Engineer: The starting design is an antibody Fv against a bacterial molybdopterin synthase sulfur carrier subunit. How does it sit?

Target: MTRILYFGRVAEKLGTEGALELPAEGLTVREIRRRLADQDEVAADALIRSDVRASVDQVIAGEDALARPDQEIAFFSIFSGG

Starting design: VH: QVQLVQSGAEVKKPGSSVKVSCKASGGLFDGYAISWVRQAPGQGLEWMGWIIPDINITNYAQKFQGRVIITADESSNTAYMELNSLKSEDTAVYYCAKQRYDDDDDDDDDDDDDRIIWGQGTMVTVSS VL: DIVLTQTPLSLPVSLGDQASISCRSSQSVPNSKGIYYFHWYLQKPGQSPKLLIYKVSNRVSGVPDRFSGSGSGTDFTLKISRVEAEDLGVYFCSQDDPDINATFGAGTKLELK

Computed backbone of the complex, before any changes:
Amino acid sequence: MTRILYFGRVAEKLGTEGALELPAEGLTVREIRRRLADQDEVAADALIRSDVRASVDQVIAGEDALARPDQEIAFFSIFSGG
Amino acid sequence: QVQLVQSGAEVKKPGSSVKVSCKASGGLFDGYAISWVRQAPGQGLEWMGWIIPDINITNYAQKFQGRVIITADESSNTAYMELNSLKSEDTAVYYCAKQRYDDDDDDDDDDDDDRIIWGQGTMVTVSS
Amino acid sequence: DIVLTQTPLSLPVSLGDQASISCRSSQSVPNSKGIYYFHWYLQKPGQSPKLLIYKVSNRVSGVPDRFSGSGSGTDFTLKISRVEAEDLGVYFCSQDDPDINATFGAGTKLELK
């Protein structure tokens, strides 16, 4: 099980951490998001949003970026607006 | 009033590196993104990347990936941009900018105080 | 990357004229719930850029109501209903999508005839 970090509004809904089984070669951010969202409707509502971004090893990662189990993987929202 | 104060002008040789600092006065970085933007003489604005210091996450423009390192020190309210392997085309004014990031974008938010604040700029001249 | 194309690049005016500046993006500007992260800046000679309008149409506090912004999708406009001397300078449009990088238009110089 790979630890997934949550920050900000995502963490308000899901807590500070999630978990997902990742293969050694990793998965894309898109696939990780989808699998986390499939765990329940609360996770889907929190993660399937245009303003929820991912990071891999503390750098913003696009949807096609690969993330491996030995890397830090996080989801969070970022947009200014108040 | 929050201000961003940048380090002084620098003259550099090609192949060297520069590290520009950006200190926030009158406020903390908590809840903000710090962006770096440059402007070559007579040219437009070019975004280089940003950092969100309180969660320590960075984003780099692809053009600068591998040459730029953006960091922050929350204890001193200072962000840094380091640009390596300088070339003459890197001659520019380098700005930092502070913008509140908002992880609560689902709310009907009528707060219009989320303004980007710019530093005064740091001239970096790369010449042989 | 999103490319922002401003027109015109130079806009000579007389004081009191209405001015209109257009910014067109190469692809739809990302948005959340119909809120576009699209902005307008003014840069006066020797100064850093200053934000005028954020999220398409919201004036920053202290910006006169003669400035208005509008648009959606790929087409955005800044209007000045009656140009004053303090309005002269270079106007930039921008968008700041974290996934695609922030980008800026090339600028429109508002200057006296």

Analyst: Structures and effects alike are computed rather than measured, with each outcome drawn from comparing predicted interfaces. Binder residues carry H: or L: for heavy or light chain, target residues have no prefix, and numbering is sequential along each chain.

In CDR-H2, H:W50, H:I52, H:I55 and H:I57 cover a hydrophobic patch of F7, I60, F76 and I78, while H:T58 pairs its backbone with Q58 and I60. CDR-H3 and CDR-L1 meet the target's tail around F79. H:D104 forms a salt bridge with R9, as L:D97 and L:D99 do with R53.

Engineer: What does H:I52→L + H:D102→V do?

Analyst: Predicted binding is greatly improved, making this the best design so far. The pose shifts: H:L52 rests on F76 instead of I78, and L:I100 picks up I78. H:V102 only grazes F79, where aspartate made a backbone hydrogen bond. Hydrophobic packing may be better distributed, but neither replacement can be credited alone.

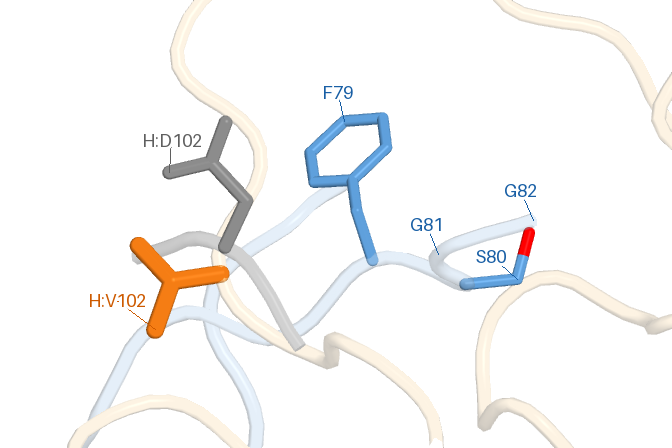
H:D102→V is shown near F79, S80, G81 and G82, with the old side chain gray, the new one orange and target residues blue. Here and below, any dashes link polar atoms that lie close in one sampled model; the text follows the consensus of the predictions, so the two can differ.

Engineer: Building on that, H:L52→F + H:N59→S?

Analyst: This mutant is predicted to bind far more weakly. H:F52 meets I78 instead of F76, while H:S59 keeps asparagine's contact with I60. In the shifted pose, H:W50 loses I60 and I78, and H:Y101 loses its backbone bond to F79. The larger ring may displace its neighbours.

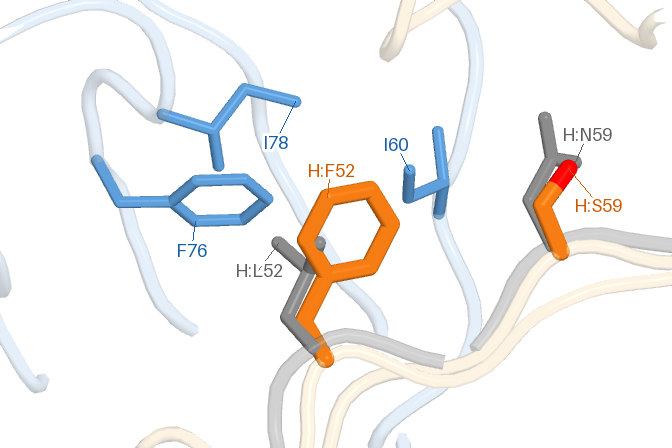
H:L52→F + H:N59→S is shown with I60, F76 and I78.

Engineer: How about H:T58→E + L:Y54→A?

Analyst: That is expected to hurt badly. H:E58 keeps the backbone pairing and adds contact with V59, but loses threonine's additional hydrogen bond to the Q58 backbone. Framework residue L:A54 brushes G82, where tyrosine had no lasting contact. The missing threonine hydroxyl or an accompanying change of pose could be responsible.

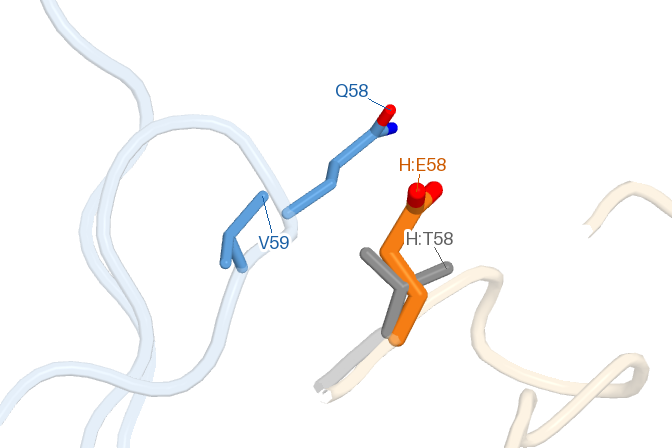
H:T58→E appears beside Q58 and V59.

Engineer: And H:R100→K + L:S32→D?

Analyst: Predicted binding is reduced. H:K100 gives up arginine's faint touch on F79, and neither L:S32 nor L:D32 holds a steady target contact. The contacts do little to explain this.

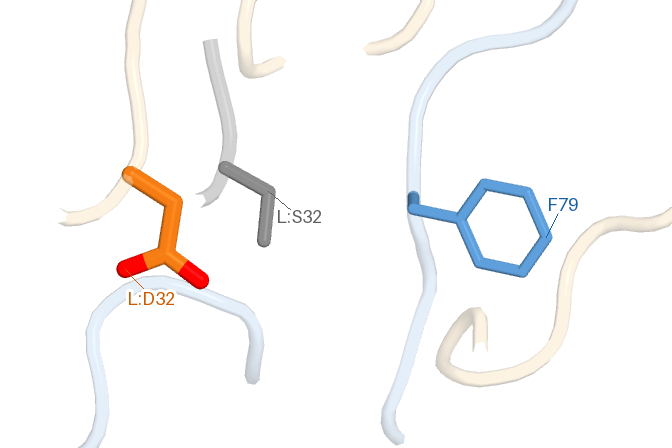
L:S32→D is drawn with F79.

Engineer: What comes of H:R100→L + L:I100→L?

Analyst: Predicted binding is essentially unchanged, so neither is kept. H:L100 skims F79 as arginine did, and L:L100 retains I78 while trading F79 for S80. The pose moves, adding tail contacts and a salt bridge from H:D103 to R9, but separating H:I57 from I60. Gains and losses may cancel.

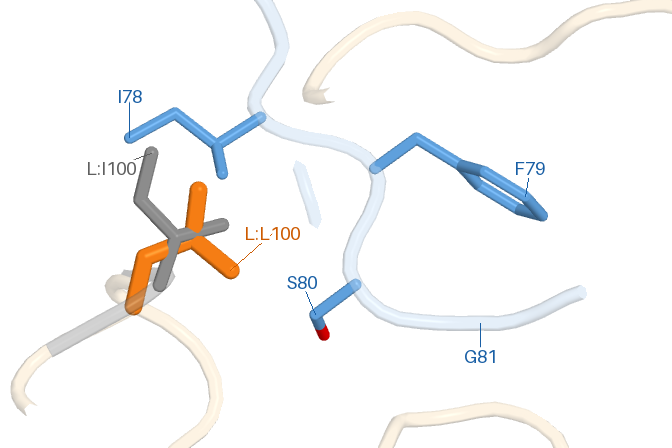
L:I100→L is shown with I78, F79, S80 and G81.

Engineer: What about H:I57→H + L:D97→L?

Analyst: The pair is predicted to diminish binding sharply. In the best design so far, H:I57 lies against F7, S55, I60 and F76, while L:D97 has no stable contact. The mutant cannot be placed reliably, so its contacts are unknown. Polar histidine may suit that greasy patch poorly.

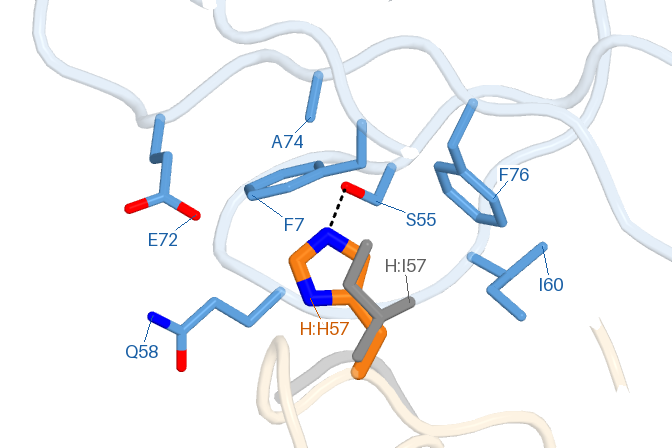
H:I57→H is shown with target residues including F7, S55, I60 and F76.

Engineer: How does L:Y37→I + L:D99→R fare?

Analyst: It is predicted to bind about equally well and is not carried forward. L:I37 sits more fully against S80. L:R99 exchanges the R53 salt bridge for a backbone hydrogen bond, also bonding to S50 and touching D51. As the pose shifts, CDR-H3 gains contacts with G81 and R9, but L:I100 leaves I78. That salt bridge appears replaceable when other contacts compensate.

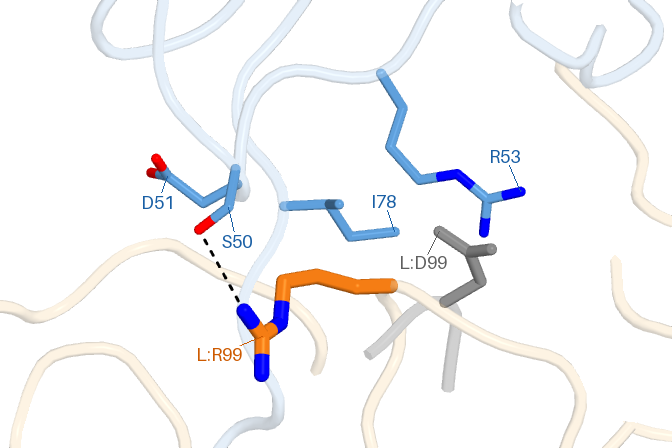
L:D99→R appears with S50, D51, R53 and I78.

Engineer: And H:I57→Y + H:Y101→L?

Analyst: Predicted binding is greatly reduced, with no dependable pose to inspect. H:I57 occupied the hydrophobic patch, while H:Y101 touched I78 and paired its backbone with F79. Tyrosine may be too bulky for the patch, though either replacement could be at fault.

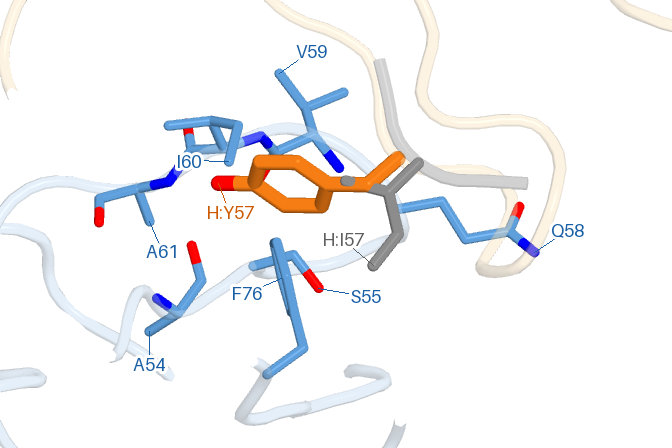
H:I57→Y is laid onto the earlier design's pose, near S55, Q58, I60 and F76.

Engineer: What happens with L:P98→G + L:I100→L?

Analyst: This mutant is predicted to bind more tightly and becomes the best design so far. Proline only brushed R53 and the tail, whereas L:G98 makes a backbone hydrogen bond to R53. L:L100 contacts I78 and S80 instead of I78 and F79, and L:D96 gains a hydrogen bond to S80. Glycine may free the loop to settle, but its effect is not isolated.

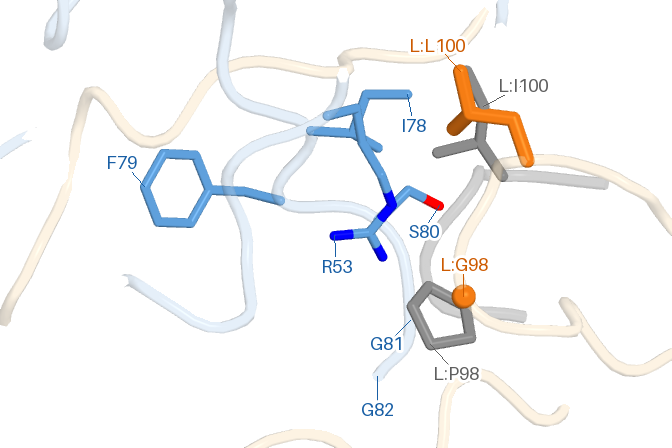
L:P98→G + L:I100→L is shown with R53 and I78 through G82.

Engineer: From there, L:N31→D + L:Y37→Q?

Analyst: Together they are predicted to boost binding, and both are carried forward. L:D31 drops faint contacts with G81 and G82. L:Q37 keeps S80 but loses tyrosine's contact with G81 and hydrogen bond to F79. Elsewhere, H:R100 pairs its backbone with G81, L:S32 reaches D51 and L:K33 meets F79, although L:G98 releases R53. The benefit may therefore be indirect.

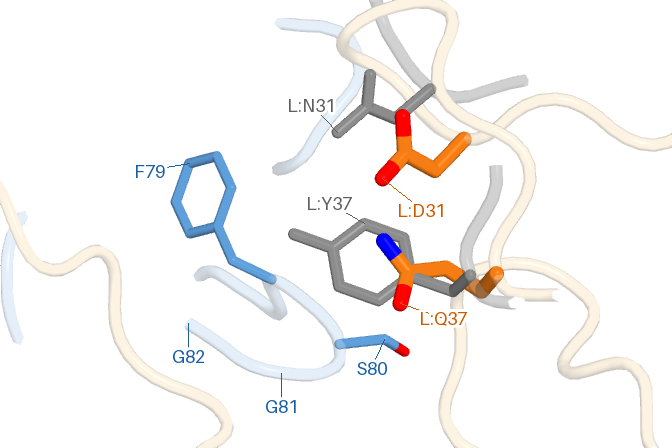
L:N31→D + L:Y37→Q is drawn with F79 through G82.

Engineer: How about H:V102→K + L:L100→H?

Analyst: Much weaker binding is predicted. H:K102 grazes F79, much like valine. L:H100 stays against S80 but loses leucine's backbone bond there and its packing on I78, while H:I57 trades I60 for F7. Losing nonpolar cover on I78 is a plausible cost.

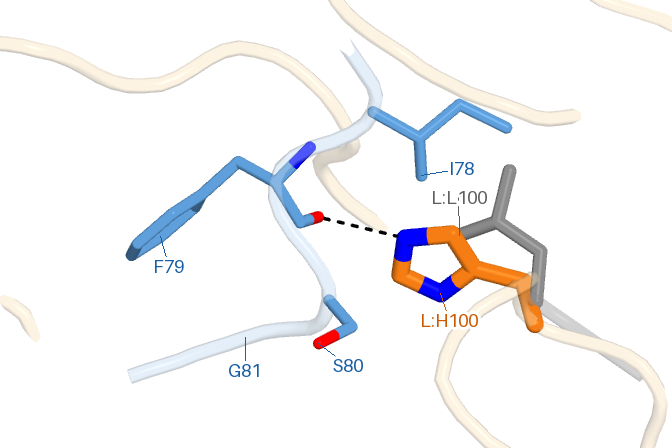
L:L100→H appears beside I78, F79, S80 and G81.

Engineer: What does H:D103→G + L:G98→Y do?

Analyst: It is expected to hurt considerably. H:D103 had a salt bridge to R9 and rested on F79; glycine offers only a backbone hydrogen bond to R9. L:Y98 makes its backbone bond to R53 instead of S80. Other contacts rearrange, with H:R100 losing G81 and L:S32 losing D51. Both the lost charge pair and the added bulk could matter.

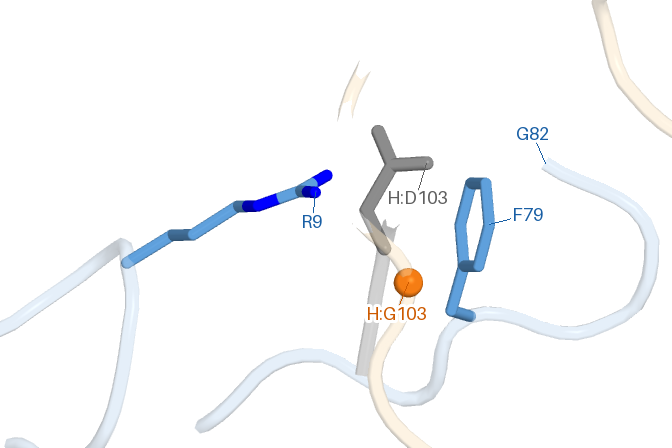
H:D103→G is shown with R9, F79 and G82.

Engineer: And H:L52→F + L:G98→R?

Analyst: Predicted binding is steeply reduced. H:F52 keeps F76 and adds I78, but L:R98 merely skims S50, R53 and I78. The backbone bonds that L:G98 and L:L100 made to S80 both disappear, which may outweigh the extra packing.

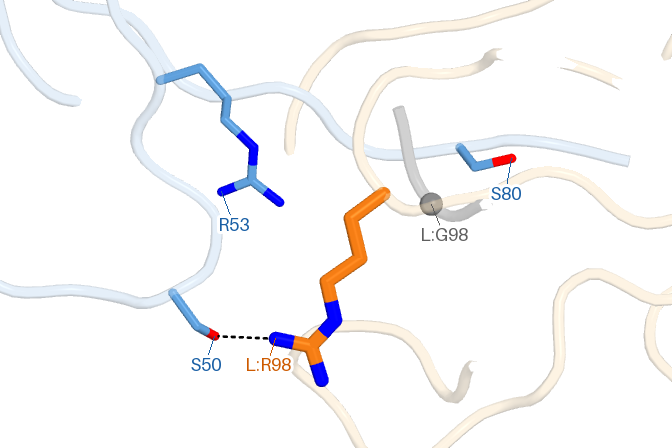
L:G98→R is drawn with S50, R53 and S80.

Engineer: What about H:T58→S + L:L100→D?

Analyst: This is predicted to diminish binding greatly. H:S58 preserves the backbone pairing but loses the extra bond to Q58 despite having a hydroxyl. L:D100 leaves I78 and S80 for a salt bridge with R53. The pose shifts, and contacts with G81, D51 and F79 go too. A new charge pair seems poor compensation for releasing the tail.

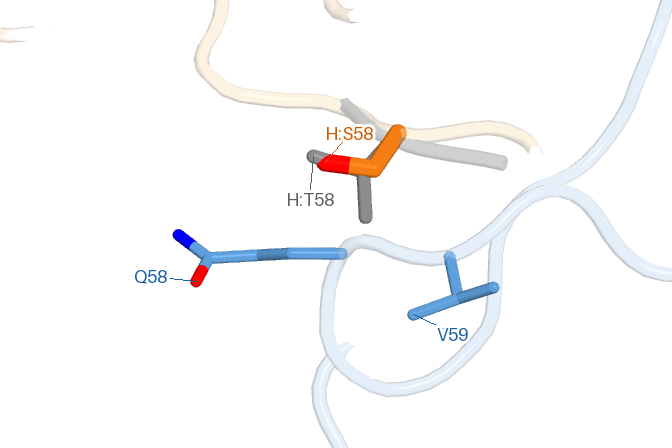
H:T58→S appears with Q58 and V59.

Engineer: How does H:I57→Y + L:K33→W fare?

Analyst: The mutant is predicted to bind much more weakly. H:I57 lay against S55, Q58, I60 and F76, and L:K33 against F79, but the new pose is too uncertain to assign contacts. Either large ring might crowd its site.

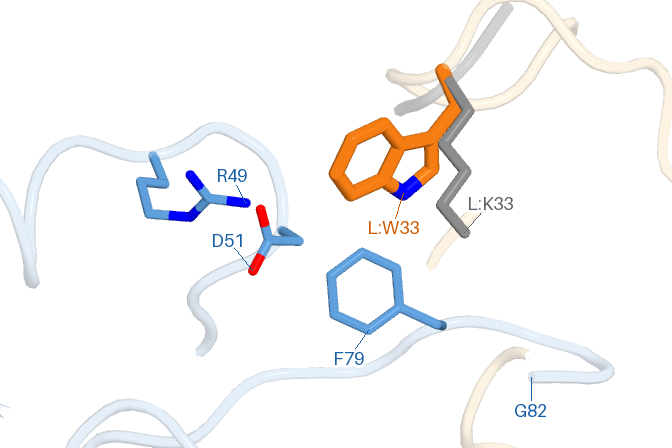
L:K33→W is laid onto the earlier design's pose, with R49, D51, F79 and G82.

Engineer: Which design is best overall?

Analyst: The one carrying H:I52→L + H:D102→V + L:N31→D + L:Y37→Q + L:P98→G + L:I100→L. It is predicted to bind far more tightly than the start, with a confidently modelled interface.

Final design: VH: QVQLVQSGAEVKKPGSSVKVSCKASGGLFDGYAISWVRQAPGQGLEWMGWILPDINITNYAQKFQGRVIITADESSNTAYMELNSLKSEDTAVYYCAKQRYVDDDDDDDDDDDDRIIWGQGTMVTVSS VL: DIVLTQTPLSLPVSLGDQASISCRSSQSVPDSKGIYQFHWYLQKPGQSPKLLIYKVSNRVSGVPDRFSGSGSGTDFTLKISRVEAEDLGVYFCSQDDGDLNATFGAGTKLELK

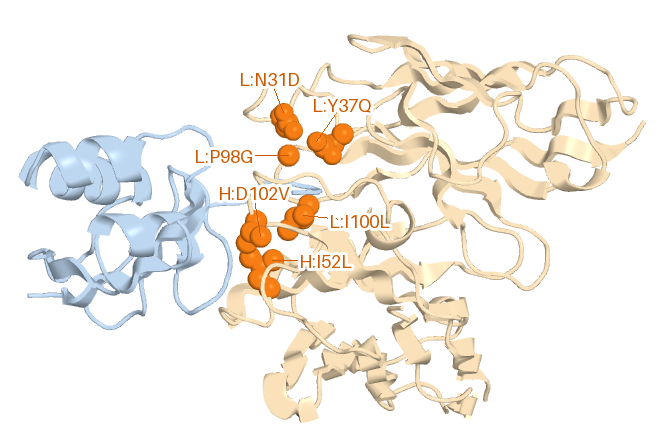
The whole final complex has the target in pale blue, the binder in pale orange and side chains differing from the start as orange spheres.

Engineer: So what does this target want from a binder?

Analyst: The predictions favor hydrophobic cover over F7, I60, F76 and I78, supplied by H:W50 and the aliphatic H:L52, H:I55, H:I57 and L:L100. Beside that patch, H:T58 pairs with the target backbone and makes an extra bond that the serine and glutamate mutants lack. Along the tail, they favor backbone hydrogen bonds from H:R100, H:Y101, L:L100 and a small L:G98. Acidic H:D103 and L:D99 meet R9 and R53, though the latter pairing looks negotiable.

They disfavor rings at H:52 and H:57, bulky side chains at L:98, and polar or charged ones at L:100. Because replacements always come in pairs here, each of these preferences remains an inference.